# Reading a minibinder interface on a PilZ domain

The surface this binder covers is a stretch of β-strands bordered by loops, on a PilZ domain-containing protein from Andreprevotia. The strands expose small, aliphatic and aromatic side chains, with charged residues among them and a proline-rich loop to one side. The binder, a 69-residue minibinder, lays two helices across this face.

Target sequence: MSEAFTTPNRKIVGWRAAIILNPATPPLLGRVVEASSNTLVLLADQEIRSGQTCRLFIDLPGGAEKRYLDCKIKITTATLMGQISRFKLIGQIVDLSDQQRDLLNRALG

Starting binder sequence: SEAERRRRQREFERAWLAARREHLRAMRELRRREGLPVDEEEIEGGERDPEFQRITFELWSRLEEEANQ

Here is the predicted structure of the unmutated complex.
Amino acid sequence: MSEAFTTPNRKIVGWRAAIILNPATPPLLGRVVEASSNTLVLLADQEIRSGQTCRLFIDLPGGAEKRYLDCKIKITTATLMGQISRFKLIGQIVDLSDQQRDLLNRALG
Amino acid sequence: SEAERRRRQREFERAWLAARREHLRAMRELRRREGLPVDEEEIEGGERDPEFQRITFELWSRLEEEANQ
């Protein structure tokens, strides 16, 4: 059984996110609703096709210092949620520096 | 130019607030339909939303400038 798309430590969250598809268009707004060390689940108002890579800028919760995660994800699944125009996007985190990895791990608790 | 940057910033801010309101509305609706709890703090937004908006605009502006080199 492949475990590449699941992790033992998924956390339900509510992190605000900006999704940048390309620099010529304004960021899309979304929200991370589930997170693990290698996978993010987002709600957004636009579809992003499976296979696409996009840049995320995520407002992480925290203590006294500002914490923003700047990462790239590759979208693996896009699902239209119900009858509203909101998409559930599942993506794998790609290209995370050690510093960014530490930020994510701390936010996962 | 500065005038153009300020116009882009105002457009971004207006779109941001509208999109945020729509997104939160959709989240409440989805949670009611799916039986999920509604989080009051998530609905009302945080003190950090204006800061996140500003920093997001700055990041996007830098990426756009780099792409136009």

Every structure and outcome here reflects a computational prediction of the interface, with nothing measured at the bench.

At the start, the binder's first helix runs over target L29, G30 and L43 toward I84. Its second helix covers target A18, I20, F57 and Y68 and reaches the loop from P23 to P27. Each variant is made from the parent sequence, meaning the best design so far, and is compared with it.

## The margin and the hydrophobic face

The first variant changes A to E at position 15, in the first helix, where the alanine has no steady contact with the target. The variant's predicted affinity rises sharply, and it becomes the parent sequence. The glutamate has no steady partner either. Elsewhere, binder F52 gains contact with target A18, while binder A26 and E64 lose some packing. These small shifts do not explain so large a gain.

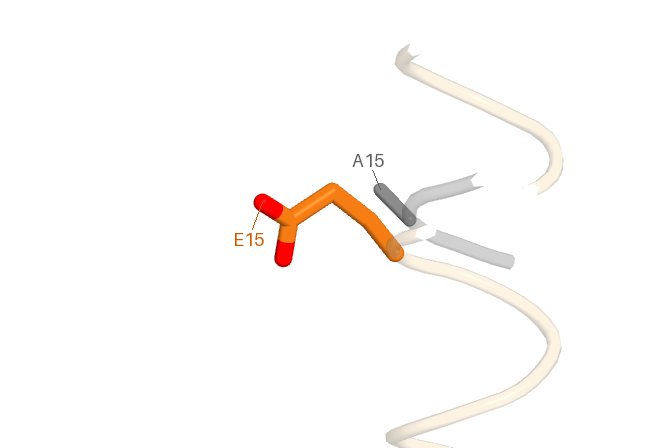
A to E at position 15, with no target residue near enough to draw; close-ups show the old side chain in gray, the new one in orange and target residues in blue. The close-ups each come from a single predicted structure, whose polar contacts are dashed; the text counts only contacts that most of the models share.

Next come I to A at position 55 and T to V at position 56, in the second helix. The isoleucine rests on target F57 and Y68, the threonine on target A18 and P27. In terms of predicted binding, the pair makes the binder superior to the parent sequence, and both mutations are kept. Alanine retains the isoleucine's partners, while valine retains the threonine's and adds target F57. Replacing a hydroxyl with a methyl plausibly suits this nonpolar patch, although neither mutation is tested alone.

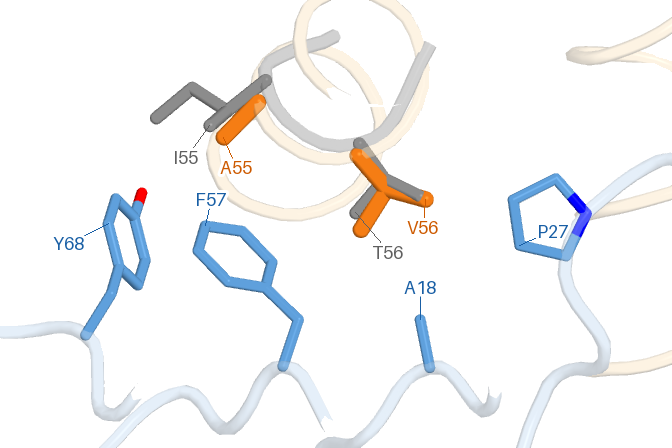
I to A at position 55 and T to V at position 56, with target A18, P27, F57 and Y68.

## Polar contacts with the target backbone

Binder R31, in the first helix, hydrogen-bonds to the backbone of target V13. The mutation here is R to T at position 31. Of the two designs, the better binder is predicted to be the parent sequence, which stays. Threonine makes no lasting contact, probably because it is too short to reach that loop. Binder R48 also loses its links to target D59 and L60, so the cost may extend beyond the mutated site.

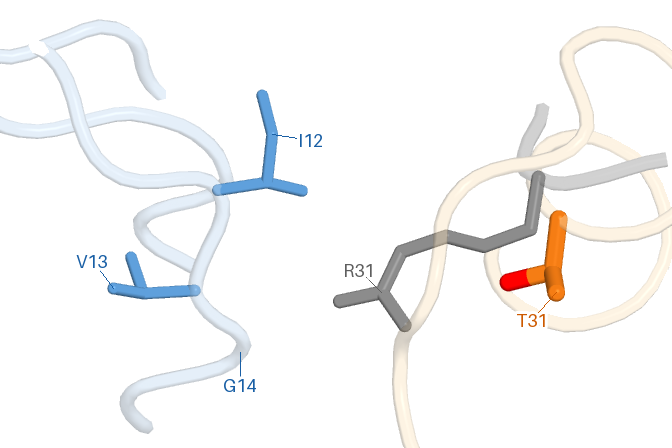
R to T at position 31, with target I12, V13 and G14.

Another variant combines H to F at position 23 with E to A at position 51. The histidine, in the first helix, sits against target L29, G30, L43, A44 and R86, and hydrogen-bonds to D45 and the L29 backbone. The glutamate, in the second helix, forms a salt bridge with target R67. The modelled outcome is a greatly destabilized complex, and the pair is dropped. The binder adopts a different pose, in which neither new residue holds a contact. The larger ring may fit poorly, but its effect cannot be separated from the lost salt bridge.

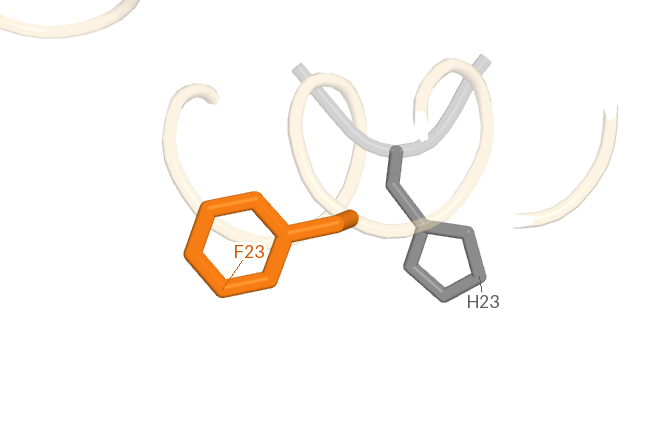
H to F at position 23, with the parent binder overlaid on the variant's pose and no target residue near enough to draw.

In the second helix, binder R48 forms a salt bridge with target D59 and a hydrogen bond to the L60 backbone, while lying near the positive target residues R16 and R67. Should R to Y at position 48 be made, recognition of the target is expected to deteriorate severely, so the arginine stays. Tyrosine finds no steady partner. The arginine's charge and reach appear to be worth more than any relief from the neighboring like charges.

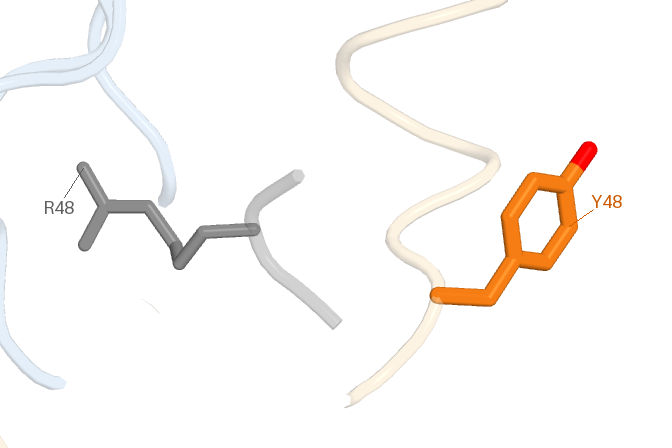
R to Y at position 48, with the parent binder overlaid on the variant's pose and no target residue near enough to draw.

## The proline-rich loop and the track of the first helix

The next mutations are E to Y at position 22 and W to H at position 60. The glutamate only grazes target R86. The tryptophan lies against target P23, T25, P26 and P27 and hydrogen-bonds to the backbone of P23 and T25. The variant's computed affinity decreases, and it is set aside. Tyrosine settles against target R86, but histidine loses the P23 contact and the hydrogen bonds. A broad indole probably covers prolines better than a small imidazole does, though either mutation could contribute.

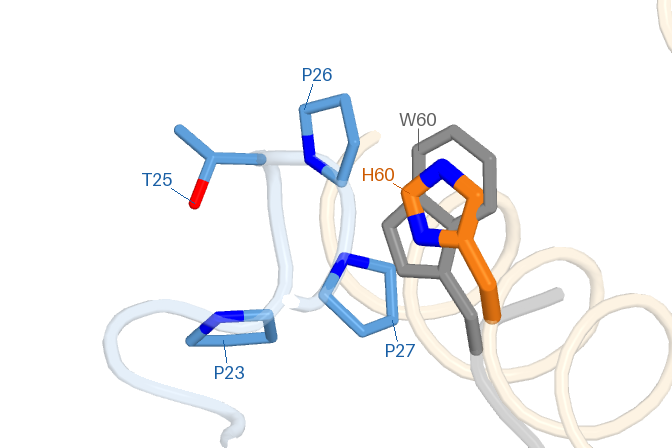
W to H at position 60, with target P23, T25, P26 and P27.

Binder A26 touches target I84 from the first helix. In terms of modelled binding, A to F at position 26 makes the binder inferior to the parent sequence, and it is not kept. The ring reaches target L43 and M81 as well as I84, but binder H23 loses its contacts with target L29 and A44. The added bulk may disturb the neighboring helical turn. A residue can gain contacts while the design as a whole suffers.

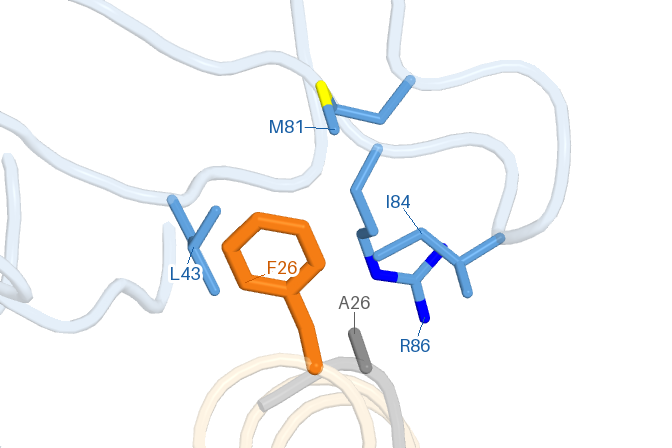
A to F at position 26, with target L43, M81, I84 and R86.

Now L to M at position 24 is paired with R to F at position 48. The leucine just brushes target R31, and the arginine engages target D59 and L60. Between this variant and the parent sequence, the better predicted binder is the parent by a wide margin, so it stays. Methionine remains as marginal as leucine, and phenylalanine has no steady contact. The resemblance to the lone tyrosine mutation suggests that losing the arginine is the main cost.

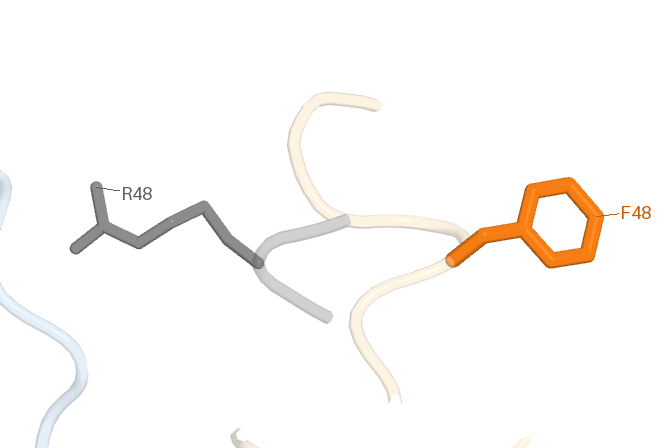
R to F at position 48, with the parent binder overlaid on the variant's pose and no target residue near enough to draw.

Two neighbors change together in H to L at position 23 and L to N at position 24. The histidine both packs and hydrogen-bonds around target L29, L43 and D45, while the old leucine hardly reaches target R31. The predicted outcome is a more stable complex, and both mutations enter the parent sequence.

Binder L23 lies against target L29, G30 and L43 without the histidine's hydrogen bonds, and binder N24 hydrogen-bonds to target R31. In the binder's loop, I43 and E44 gain backbone hydrogen bonds to target R16. Position 23 therefore need not be polar in this setting, and leucine may fit where a rigid phenyl ring does not. The credit belongs to the pair.

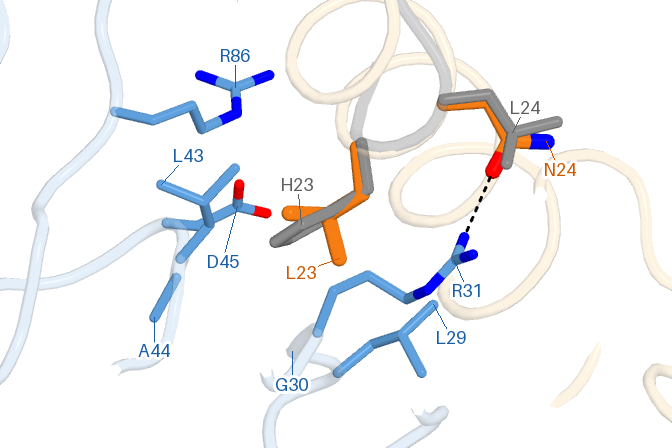
H to L at position 23 and L to N at position 24, with target L29, G30, R31, L43, A44, D45 and R86.

## The strands beneath the second helix

Binder D49 forms a salt bridge with target R16, and binder L63 rests on target I20 and R55. Should D to E at position 49 and L to R at position 63 be made, recognition is predicted to deteriorate drastically, and neither is kept. The binder can no longer be placed reliably, so its new contacts are unknown. An arginine beside target I20 and R55 could spoil nonpolar packing and add repulsion, but the longer acid may also matter.

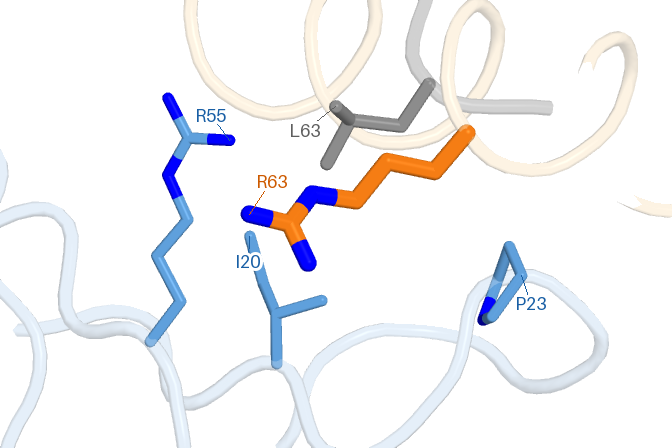
L to R at position 63, with target I20, P23 and R55.

The following variant carries G to Y at position 45 and F to Y at position 52. The glycine, in the binder's loop, skims target R16. The phenylalanine nestles among target R16, A17, A18, F57, I58, D59 and Y68. Predicted affinity falls steeply, and the parent sequence stands. No dependable arrangement of the complex emerges, so any explanation is tentative. The pocket may not accommodate a hydroxyl, or the loop may need glycine's flexibility.

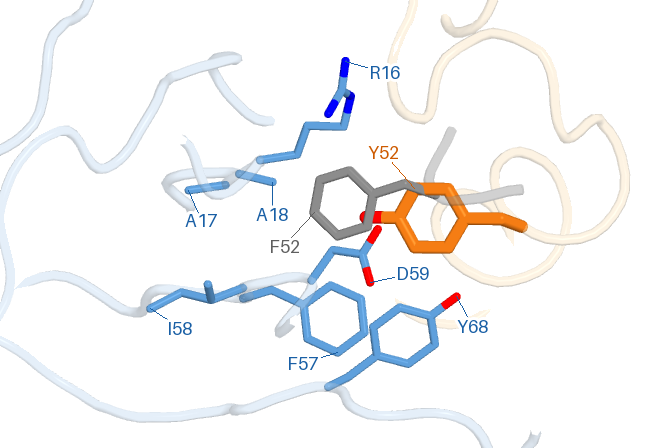
F to Y at position 52, overlaid on the parent's pose, with target R16, A17, A18, F57, I58, D59 and Y68.

## The polar rim beside the first helix

Two arginines change in R to D at position 25 and R to Q at position 33. The first has no steady target contact, and the second leans on target Q83. In terms of predicted binding, the variant is about on par with the parent sequence, which is retained. Aspartate also makes no steady contact, while glutamine hydrogen-bonds to target Q83. These peripheral sites seem tolerant, and the new hydrogen bond brings no evident net gain.

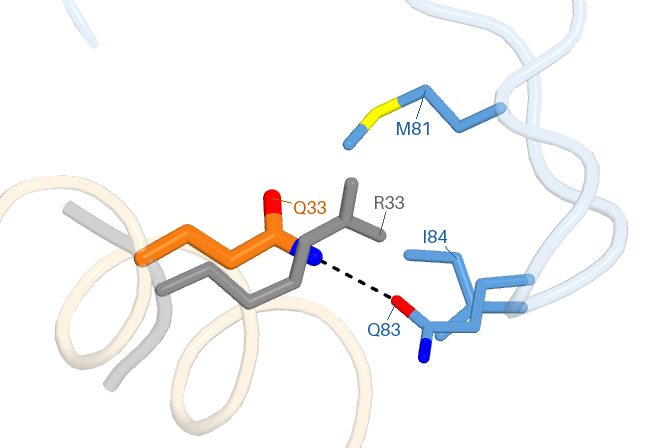
R to Q at position 33, with target M81, Q83 and I84.

Next are A to K at position 19 and P to V at position 50. The alanine touches target L29, and the proline, in the second helix, has no steady partner. Of the two designs, the better binder is expected to be the variant, which becomes the parent sequence. Lysine keeps the L29 contact and adds a salt bridge to target D45, while valine stays off the target. Binder W16 gains packing against target A18, P27 and L28. Lysine's nonpolar stem and charged tip plausibly suit this boundary, but replacing proline may also help the helix.

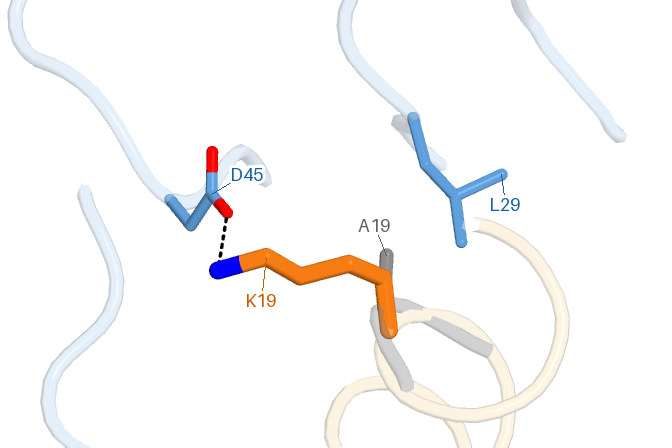
A to K at position 19, with target L29 and D45.

## Packing sites along both helices

One variant joins R to K at position 31 with F to V at position 52. The arginine hydrogen-bonds to the target V13 backbone, and the phenylalanine contacts target R16, A17, F57, D59 and Y68. The computed outcome is a much less stable complex, and both mutations are discarded. Lysine scarcely reaches target V13, and valine touches only target D59. Valine probably leaves the pocket underfilled, and the earlier threonine variant suggests that losing binder R31 costs something too.

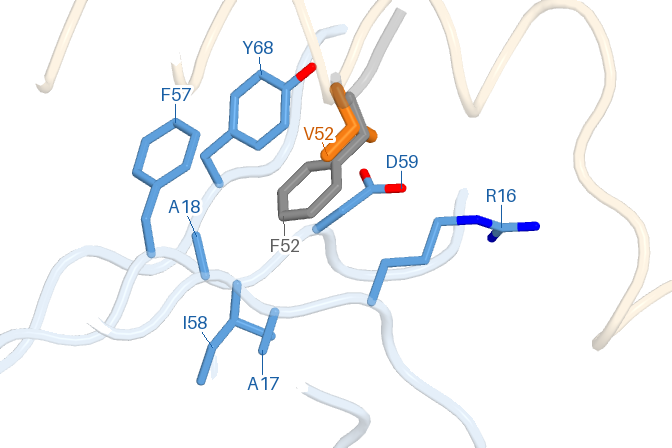
F to V at position 52, with target R16, A17, A18, F57, I58, D59 and Y68.

Binder L30, in the first helix, sits on target V33 and L43. Should L to M at position 30 be made, recognition is predicted to deteriorate, so leucine stays. Methionine keeps both partners and adds target M81, but binder E42 and I43 lose their backbone hydrogen bonds to target R16. The longer side chain may shift the binder enough to loosen its loop.

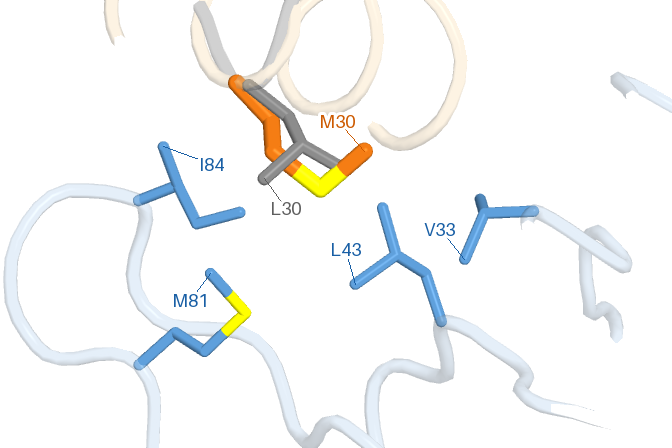
L to M at position 30, with target V33, L43, M81 and I84.

At the proline-rich loop, W to R at position 60 accompanies E to N at position 64. The tryptophan covers target P23, T25, P26 and P27, and the glutamate lightly touches P23. The variant's modelled affinity decreases, and it is not adopted. Arginine retains only target P26 and P27, without the backbone hydrogen bonds, while asparagine grazes target P23 and A24. As with histidine, losing the indole is the likely cause, though position 60 is never changed alone.

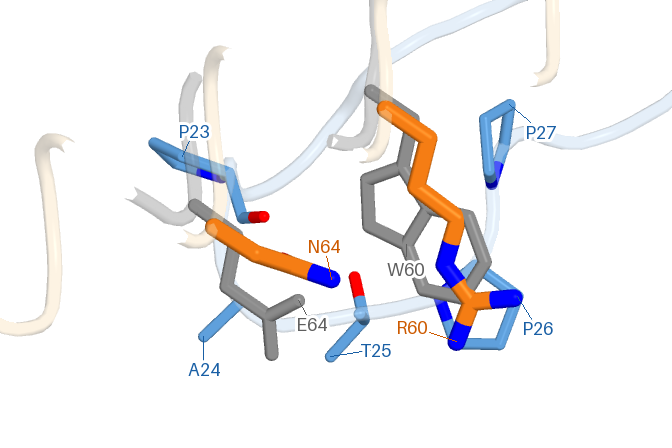
W to R at position 60 and E to N at position 64, with target P23, A24, T25, P26 and P27.

## The whole interface

The best design overall carries binder E15, K19, L23, N24, V50, A55 and V56. It is predicted to bind far better than the starting design, and its interface is modelled with confidence.

Final binder sequence: SEAERRRRQREFEREWLAKRRELNRAMRELRRREGLPVDEEEIEGGERDVEFQRAVFELWSRLEEEANQ

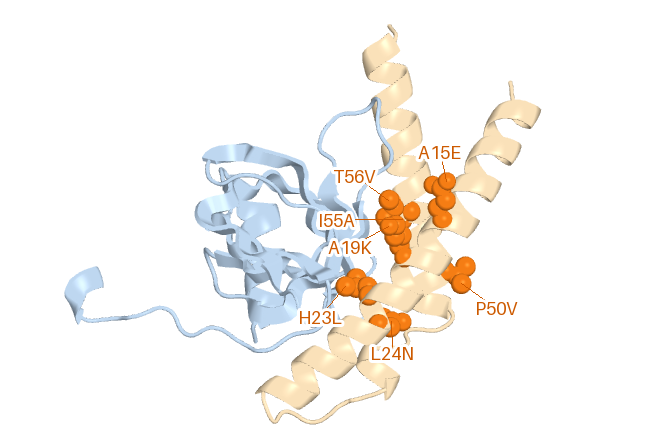
The final complex, with the target in pale blue, the binder in pale orange and side chains that differ from the start as orange spheres.

The predictions favor closely fitted nonpolar side chains over the strands. On the second helix, these are F52 in the pocket by target F57 and Y68, compact A55 and V56, and leucines at 59 and 63, with W60 against the proline-rich loop. On the first helix, W16, L23, a small A26 and L30 follow the surface from target P27 across L29 and L43 to I84.

Around this core, they favor polar side chains that reach a specific partner. The clearest cases are binder R48 with target D59 and binder R31 with the target V13 backbone. Paired mutations also support binder K19 with target D45 and binder N24 with target R31. Glutamate at binder position 15 is favored for reasons the contacts do not reveal.

The predictions argue against aromatics at position 48, a short side chain at 31, phenylalanine at 26 and methionine at 30. With less certainty, since these changes come in pairs, they also discourage phenylalanine at 23, arginine at 63 and replacing binder F52 or W60.